Side-chain requirements for a nanobody against a bacterial WGR domain-containing protein

The site on this bacterial WGR domain-containing protein poses a mixed chemical problem. Its strands set aliphatic side chains beside glutamates and arginines, while an adjoining loop is rich in leucine and aromatic residues. A binder has to cover the nonpolar surface without burying charges that lack a partner. All structures and binding effects here are predictions from modelled interfaces, not measurements.

Target sequence: MSPEPICLRFENVTPPHRKFYEVEVELSLFYPKRLVRRWGRIGARRPRSIRMVMSDPSELARQIGLIAQRRRQHGYQTVVEVRLPVIEASAA

Starting nanobody (VHH) sequence: QVQLVESGGGSVQAGGSLRLSCAASGTGFEFVEMGWFRQAPGKEREGVAALIVKSGITYYADSVKGRFTVSLDNAKNTVYLQMNSLKPEDTALYYCAAVARLPVAPGIYISEIYWGQGTQVTVSA

This is the structural model for those sequences.
Amino acid sequence: MSPEPICLRFENVTPPHRKFYEVEVELSLFYPKRLVRRWGRIGARRPRSIRMVMSDPSELARQIGLIAQRRRQHGYQTVVEVRLPVIEASAA
Amino acid sequence: QVQLVESGGGSVQAGGSLRLSCAASGTGFEFVEMGWFRQAPGKEREGVAALIVKSGITYYADSVKGRFTVSLDNAKNTVYLQMNSLKPEDTALYYCAAVARLPVAPGIYISEIYWGQGTQVTVSA
């Protein structure tokens, strides 16, 4: 039902690991969506972060899928998943 | 809960001016971008103008550059669209839109787009 995830958090807490990986879709009214990726040890003050401009909406979904597959291969589990509802946003 | 309330629409003759207002309200989030879209009958909704809240950087559709000005009153969370030198082609339902950033878990945020219900602008030849 939800067309695409807008925030995912993965964690790997299988000892000795205590690390996380996050993706967030950053929206703009006029510009393409951006994919923000953050990762590091759980609780770290300064996790690493990169931001990718996603000009093609289909490429955004593909990149999120590849990230999720890779995180699963490295022992991560999804701990937060947020998807945009199909219903168009309006005055609440 | 986010609410966007537009006002200022109406009818004018070509060459006239109108000023649209959009008051944004709600708690627990931060507005990061605000702007205006429009939809004429039988056409797709199109972007008109937008403003990045923190930097004040503005963006305009080519068809309105030099005629329309978007601005923000941060104290009131209100975005304005000053529309000058109006043409019949500007006739449309004008929507306010905002990008808000919301917490969904400790340290985890999402971005969402919110829309107003629209205010009609009609420009007579």

Numbering is sequential along each chain and follows no antibody scheme. In the starting model, the binder's E33, F37, A50, Y59, A97, V99, S111 and I113 surround the target's L27–Y31 loop. Its CDR3 also lies against the strands, where R101 forms a salt bridge with target E24. Mutations are always in the binder. Each variant is compared with the parent, meaning the best design so far, which is initially the starting nanobody.

Y109→H alters a CDR3 tyrosine that only grazes target C7 and E24. The model finds the variant about as likely to bind, and the parent is kept. Histidine makes the same marginal contacts, which suggests that the tyrosine ring contributes little.

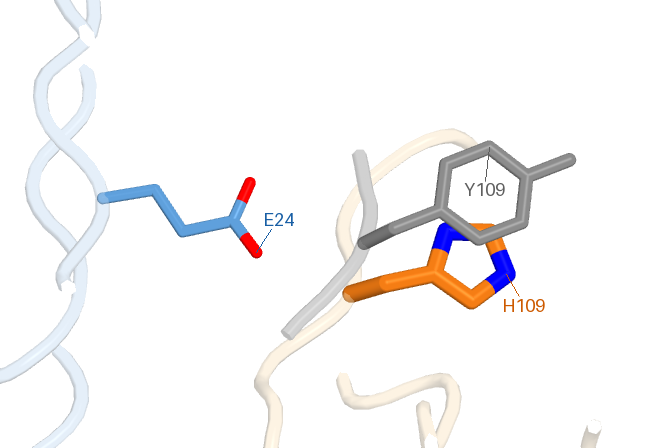
Y109→H beside target E24, with the old side chain in gray, the new one in orange and target residues in blue. Throughout, dashed lines are the polar contacts of just the one model drawn; the text counts only contacts that most of the models share.

Y109→R + S111→V changes that tyrosine together with a CDR3 serine resting on target L27. The result is a large predicted loss. The variant has no reliable docked arrangement, so there are no contacts to show whether the added charge or the branched valine is responsible.

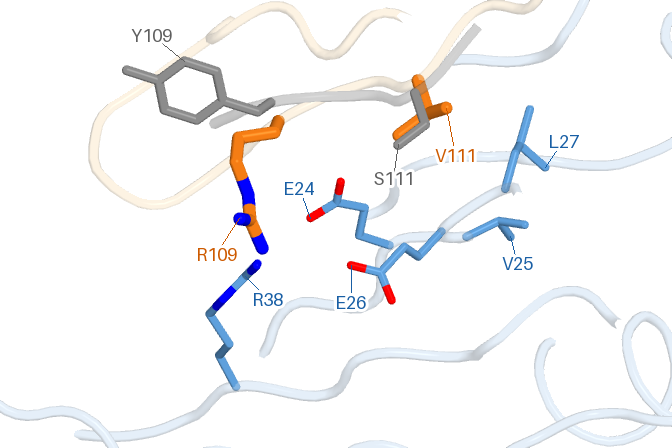
Y109→R + S111→V laid onto the parent's pose, with target E24–L27 and R38.

S111→Y puts a large aromatic residue in place of the small serine against target L27. By the model, this variant is less likely to bind. Its placement on the target is uncertain, and the ring may be hard to accommodate among this parent's side chains.

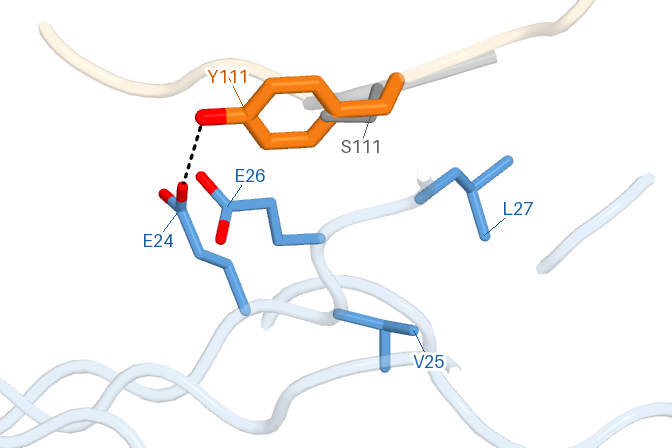
S111→Y with target E24, V25, E26 and L27.

I110→S + S111→Q replaces neighbouring CDR3 residues, the isoleucine lying on target I6 and V82 and the serine on L27. A predicted loss follows, with no dependable binding geometry. Polar groups may be poorly suited to these aliphatic surfaces, although the two effects cannot be separated.

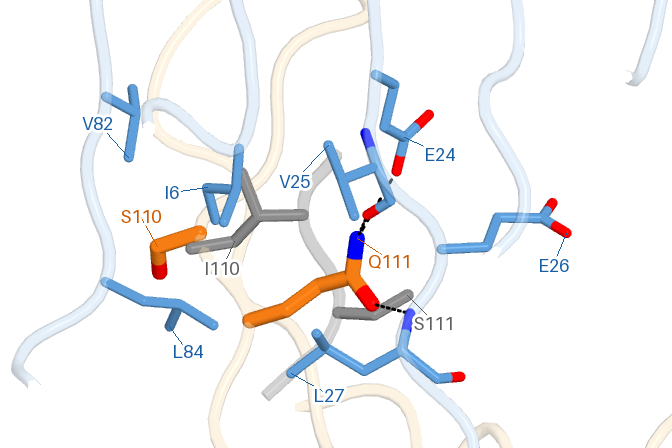
I110→S + S111→Q with target I6, E24–L27, V82 and L84.

A97→W + I110→R enlarges an alanine at the base of CDR3, which touches target L29, and the isoleucine on I6 and V82. The variant is much less likely to bind, by the model, and cannot be placed with confidence. Tryptophan could crowd L29, or arginine could bring an unpaired charge onto nonpolar surface.

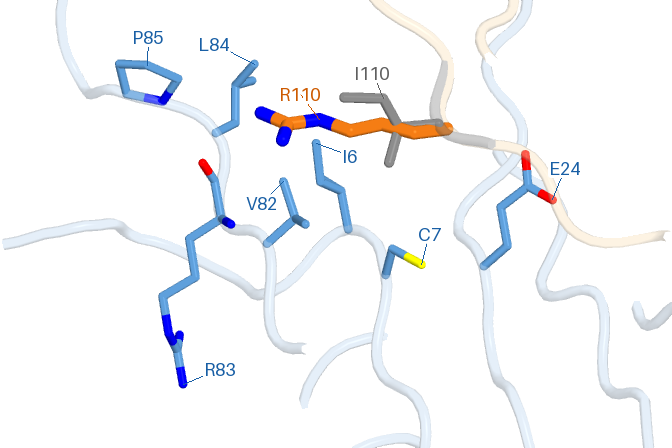
I110→R laid onto the parent's pose, with target I6, C7, E24 and V82–P85.

I108→D + E112→I exchanges charged and nonpolar character at two CDR3 positions, where I108 leans on target R9 and V80 and E112 just reaches L27. The predicted loss is large, and no convincing complex forms. Aspartate might have paired with R9, but it also removes nonpolar cover from V80 and lies near the acidic E22. The loss of the glutamate could matter as well.

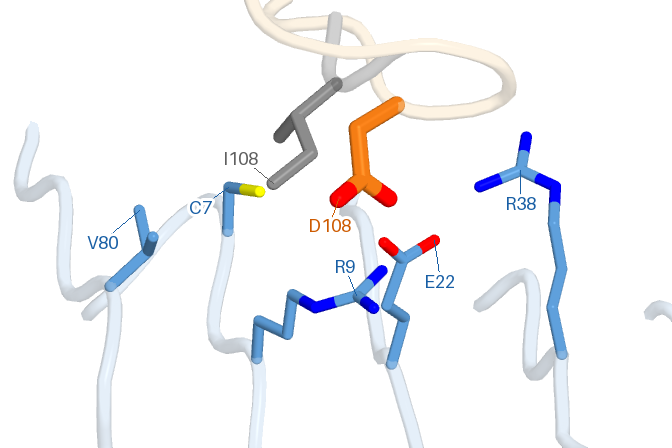
I108→D laid onto the parent's pose, with target C7, R9, E22, R38 and V80.

I108→L + Y109→H swaps the isoleucine on target R9 and V80 for its isomer and again replaces the tyrosine near C7 and E24. This is a predicted gain, and the variant becomes the parent. L108 keeps V80 but meets C7 and E22 instead of R9, while H109 remains peripheral. Since histidine alone was neutral, leucine is the likelier cause, perhaps because branching farther from the backbone fits these strands better.

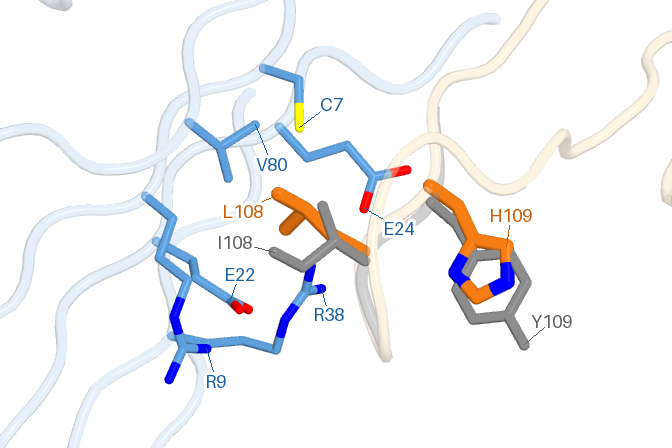
I108→L + Y109→H with target C7, R9, E22, E24, R38 and V80.

G35→F + I113→L changes a CDR1 glycine at the edge of target L29 and a CDR3 isoleucine that contacts both L27 and L29. The model makes binding far less likely and offers no trustworthy pose. A phenyl ring where there was no side chain could obstruct L29, though the altered branching at 113 may also contribute.

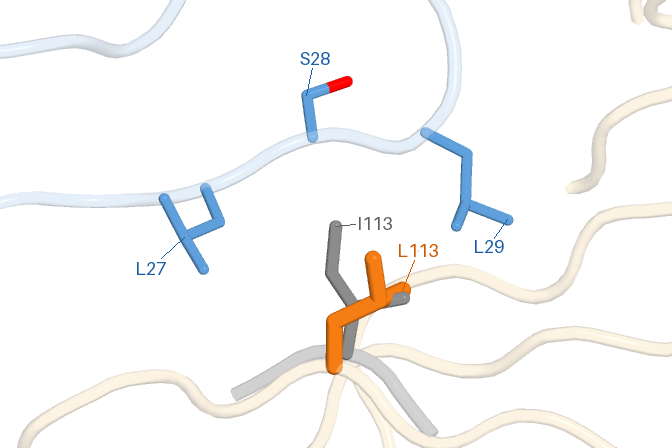
I113→L laid onto the parent's pose, with target L27, S28 and L29.

E33→V + I113→Y acts on the same target loop. The CDR1 glutamate hydrogen bonds to S28 and the backbone of L29 and lies against L29, while I113 touches L27 and L29. The outcome is a large predicted loss, without a settled binding mode. Valine cannot supply those hydrogen bonds and tyrosine may be too bulky, so either mutation could account for it.

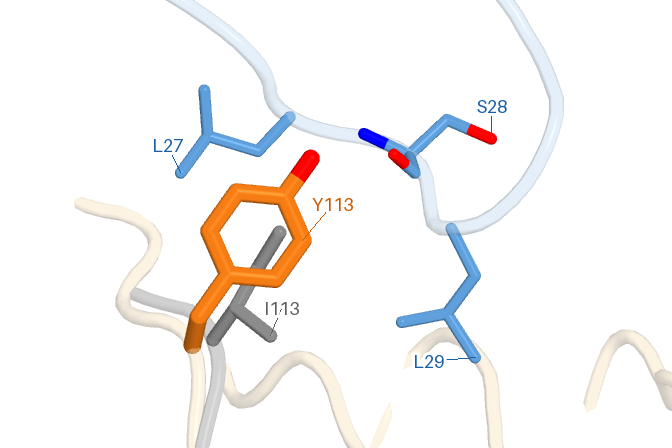
I113→Y laid onto the parent's pose, with target L27, S28 and L29.

M34→L replaces a CDR1 methionine that scarcely reaches target L29. Predicted binding is essentially unchanged, and the mutation is not carried forward. Leucine is equally remote from the target, as expected for a position that usually points into the nanobody core.

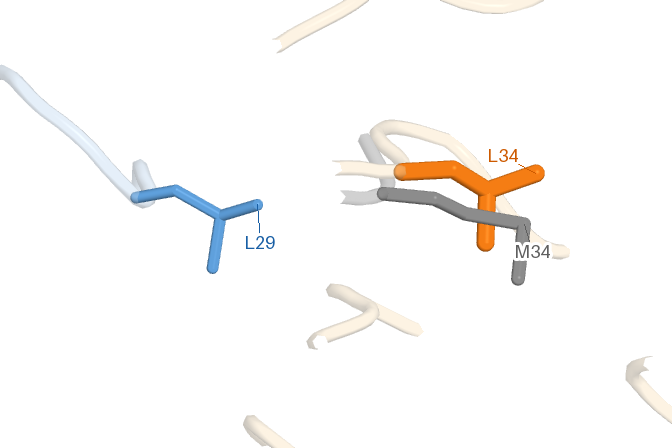
M34→L with target L29.

V104→F + A105→N enlarges two CDR3 residues, the valine on target V82 and the alanine that brushes V80. By the model, the pair makes binding less likely. F104 still meets V82, but N105 has no persistent contact. Elsewhere, binder V32 gains target E26, E33 forms a salt bridge with target R34, and S111 hydrogen bonds to the L27 backbone. However, E33 loses its bond to S28, F37 leaves F30 and I110 leaves V82. The binder appears to shift, and the new contacts seem not to repay those it gives up.

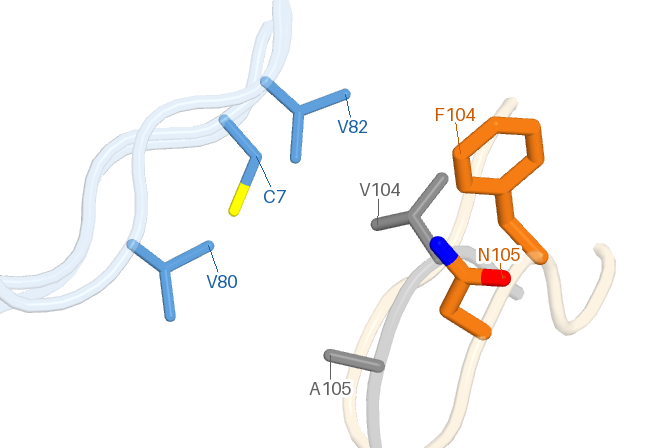
V104→F + A105→N with target C7, V80 and V82.

V99→L + I110→Q changes the CDR3 valine spanning target L27, S28 and L29, and the isoleucine that in this parent touches I6, C7, V82 and I87. The variant registers a predicted loss. L99 retains only L27 and Q110 only I6, although binder R101 no longer sits near the like charge of target R38. Poorer coverage of the loop or a polar amide among nonpolar residues could be the cause.

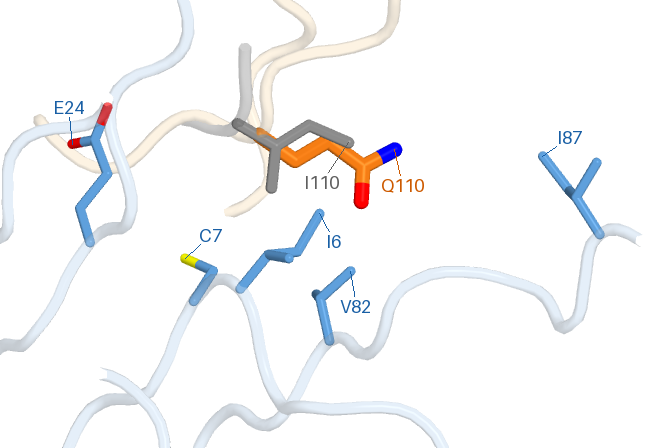
I110→Q with target I6, C7, E24, V82 and I87.

E33→D + S111→Y shortens the acid bonded to target S28 and the L29 backbone, and enlarges the serine that now lies against E26 and L27. The model rates this variant more likely to bind, and it becomes the parent. Both residues keep their predecessors' partners. Elsewhere in CDR3, the backbones of G107 and H109 gain hydrogen bonds to target R38 and E24, respectively, and L108 reaches E24. R101 gives up both its salt bridge with E24 and its unfavorable approach to R38, and I113 loses L29. CDR3 seems to settle differently on the strands. S111→Y alone was a predicted loss in the starting design, so its effect probably depends on D33, on the mutations at 108 and 109, or on both.

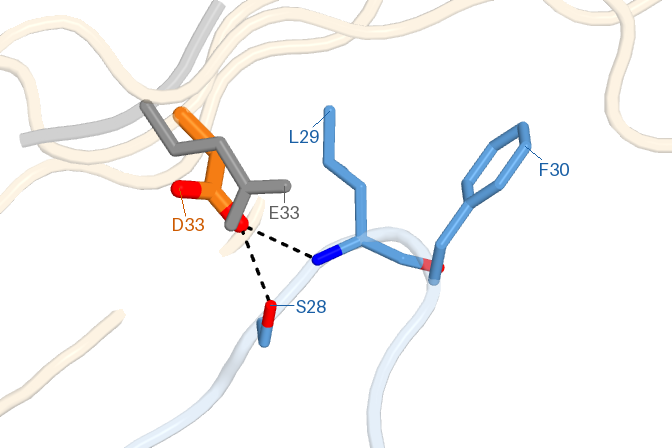
E33→D with target S28, L29 and F30.

G107→E adds a side chain to the CDR3 glycine whose backbone hydrogen bonds to target R38. The predicted loss is large, and the model finds no secure placement. Although glutamate could in principle pair with R38, target E22 and E24 are also close. Charge repulsion, crowding or a backbone conformation that needs glycine could each explain the result.

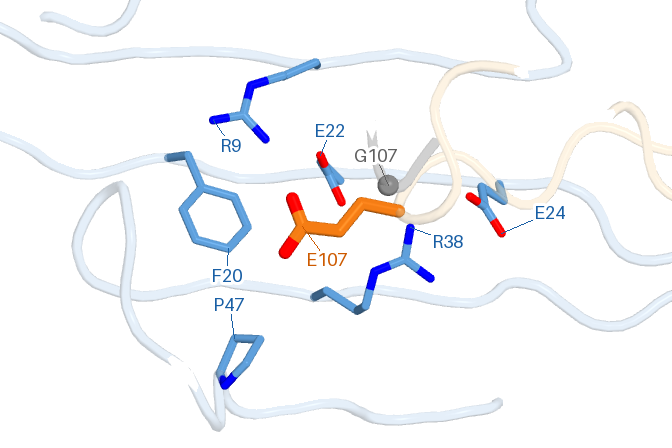
G107→E laid onto the parent's pose, with target R9, F20, E22, E24, R38 and P47.

L108→A + Y111→F trims the leucine covering target C7, E22, E24 and V80 and removes the hydroxyl from the tyrosine on E26 and L27. Binding becomes much less likely by the model, with no well-defined complex. Losing the leucine's broad contact is a plausible reason, but a role for the hydroxyl is not excluded.

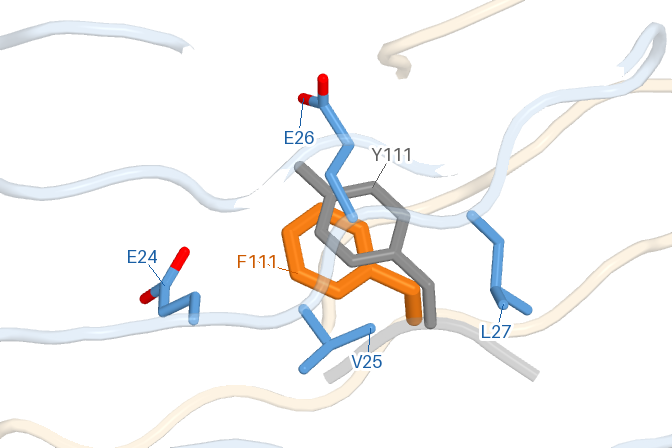
Y111→F with target E24, V25, E26 and L27.

A50→V enlarges a CDR2 alanine that touches target F30. There is no appreciable predicted change, and the parent stays. Valine contacts L29 instead, and framework residue F37 loses F30, so the extra bulk seems to redistribute contact without improving it.

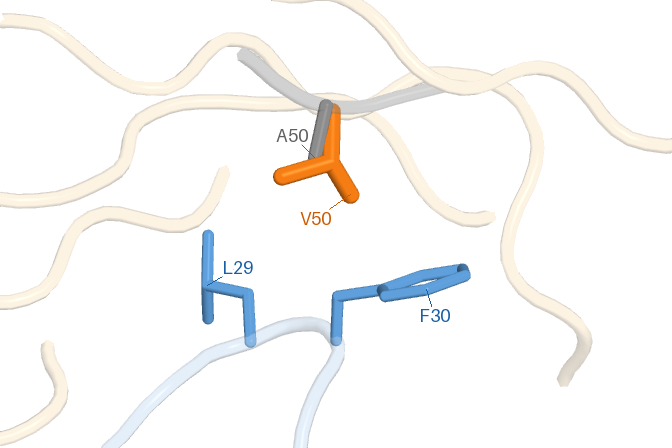
A50→V with target L29 and F30.

V99→F places an aromatic ring where valine sits against target L27, S28 and L29. The model gives a large predicted loss and no credible docking. Together with the reduced contact of leucine at this position, this suggests that the space against the loop suits a compact side chain.

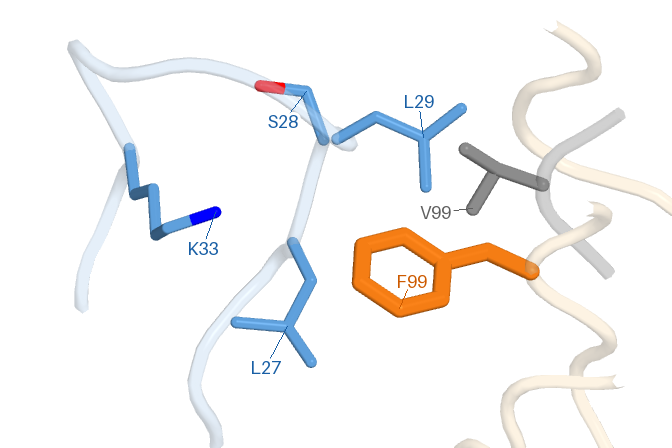
V99→F laid onto the parent's pose, with target L27, S28, L29 and K33.

I110→A cuts back the isoleucine lying on target I6, C7 and V82. It brings a predicted gain and is carried forward. Alanine only skims those residues and V86, but binder L102 now meets target I87, E112 meets P85, and A50 meets L29. Removing bulk may let the target's C-terminal segment lie closer to CDR3. The earlier predicted losses with serine, arginine and glutamine here therefore need not reflect a requirement for isoleucine, and may stem from their polarity or the accompanying mutations.

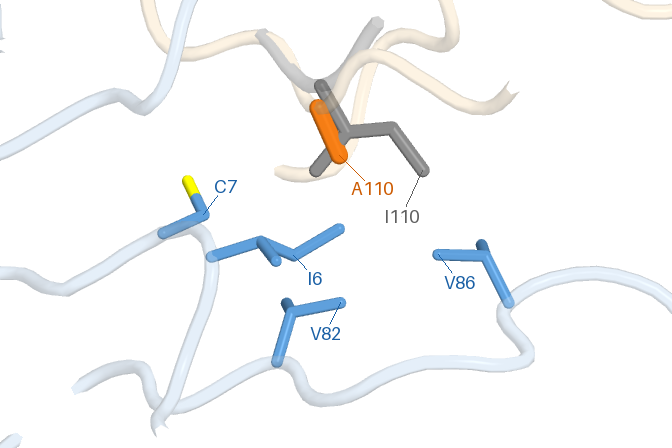
I110→A with target I6, C7, V82 and V86.

This variant is the best design overall. It carries E33→D + I108→L + Y109→H + I110→A + S111→Y and is, by the model, far more likely to bind than the starting nanobody, with a confidently predicted interface.

Final sequence: QVQLVESGGGSVQAGGSLRLSCAASGTGFEFVDMGWFRQAPGKEREGVAALIVKSGITYYADSVKGRFTVSLDNAKNTVYLQMNSLKPEDTALYYCAAVARLPVAPGLHAYEIYWGQGTQVTVSA

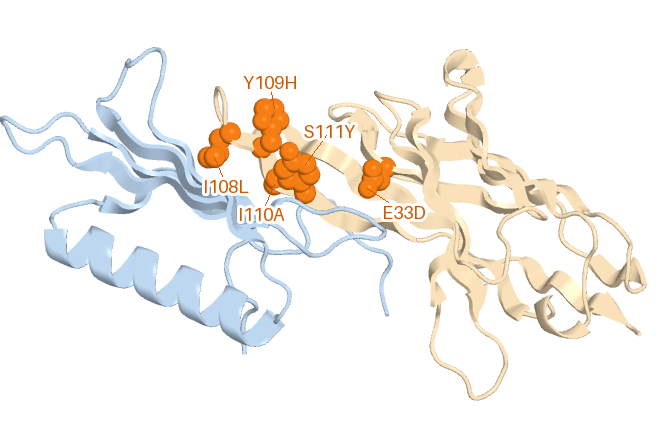
The final complex, with the target in pale blue, the binder in pale orange and side chains that differ from the start as orange spheres.

The predictions favor a binder that encloses the target's L27–Y31 loop in nonpolar side chains. Binder F37 and Y59 supply aromatic surface, A50, A97 and V99 supply compact packing, and Y111 and I113 cover L27. An acid at 33 hydrogen bonds to the L29 backbone, with aspartate and Y111 supported only as a pair.

On the strands, the predictions favor leucine at 108 across target C7, E22, E24 and V80, valine at 104 against V82, and glycine at 107. Target E24 and R38 are met by binder backbone hydrogen bonds, and the starting salt bridge appears dispensable. A small alanine is preferred at 110, with binder L102, E112 and Y114 engaging the target's L84–I87 segment and E112 bonding to its backbone. Positions 34, 50 and 109 tolerate the modest substitutions tried. The clearest changes to avoid are an aromatic ring at 99 and glutamate at 107. Paired mutations also caution, less decisively, against bulk at 35, 97 or 113, a nonpolar residue at 33, a short or acidic one at 108, and polar side chains at 110.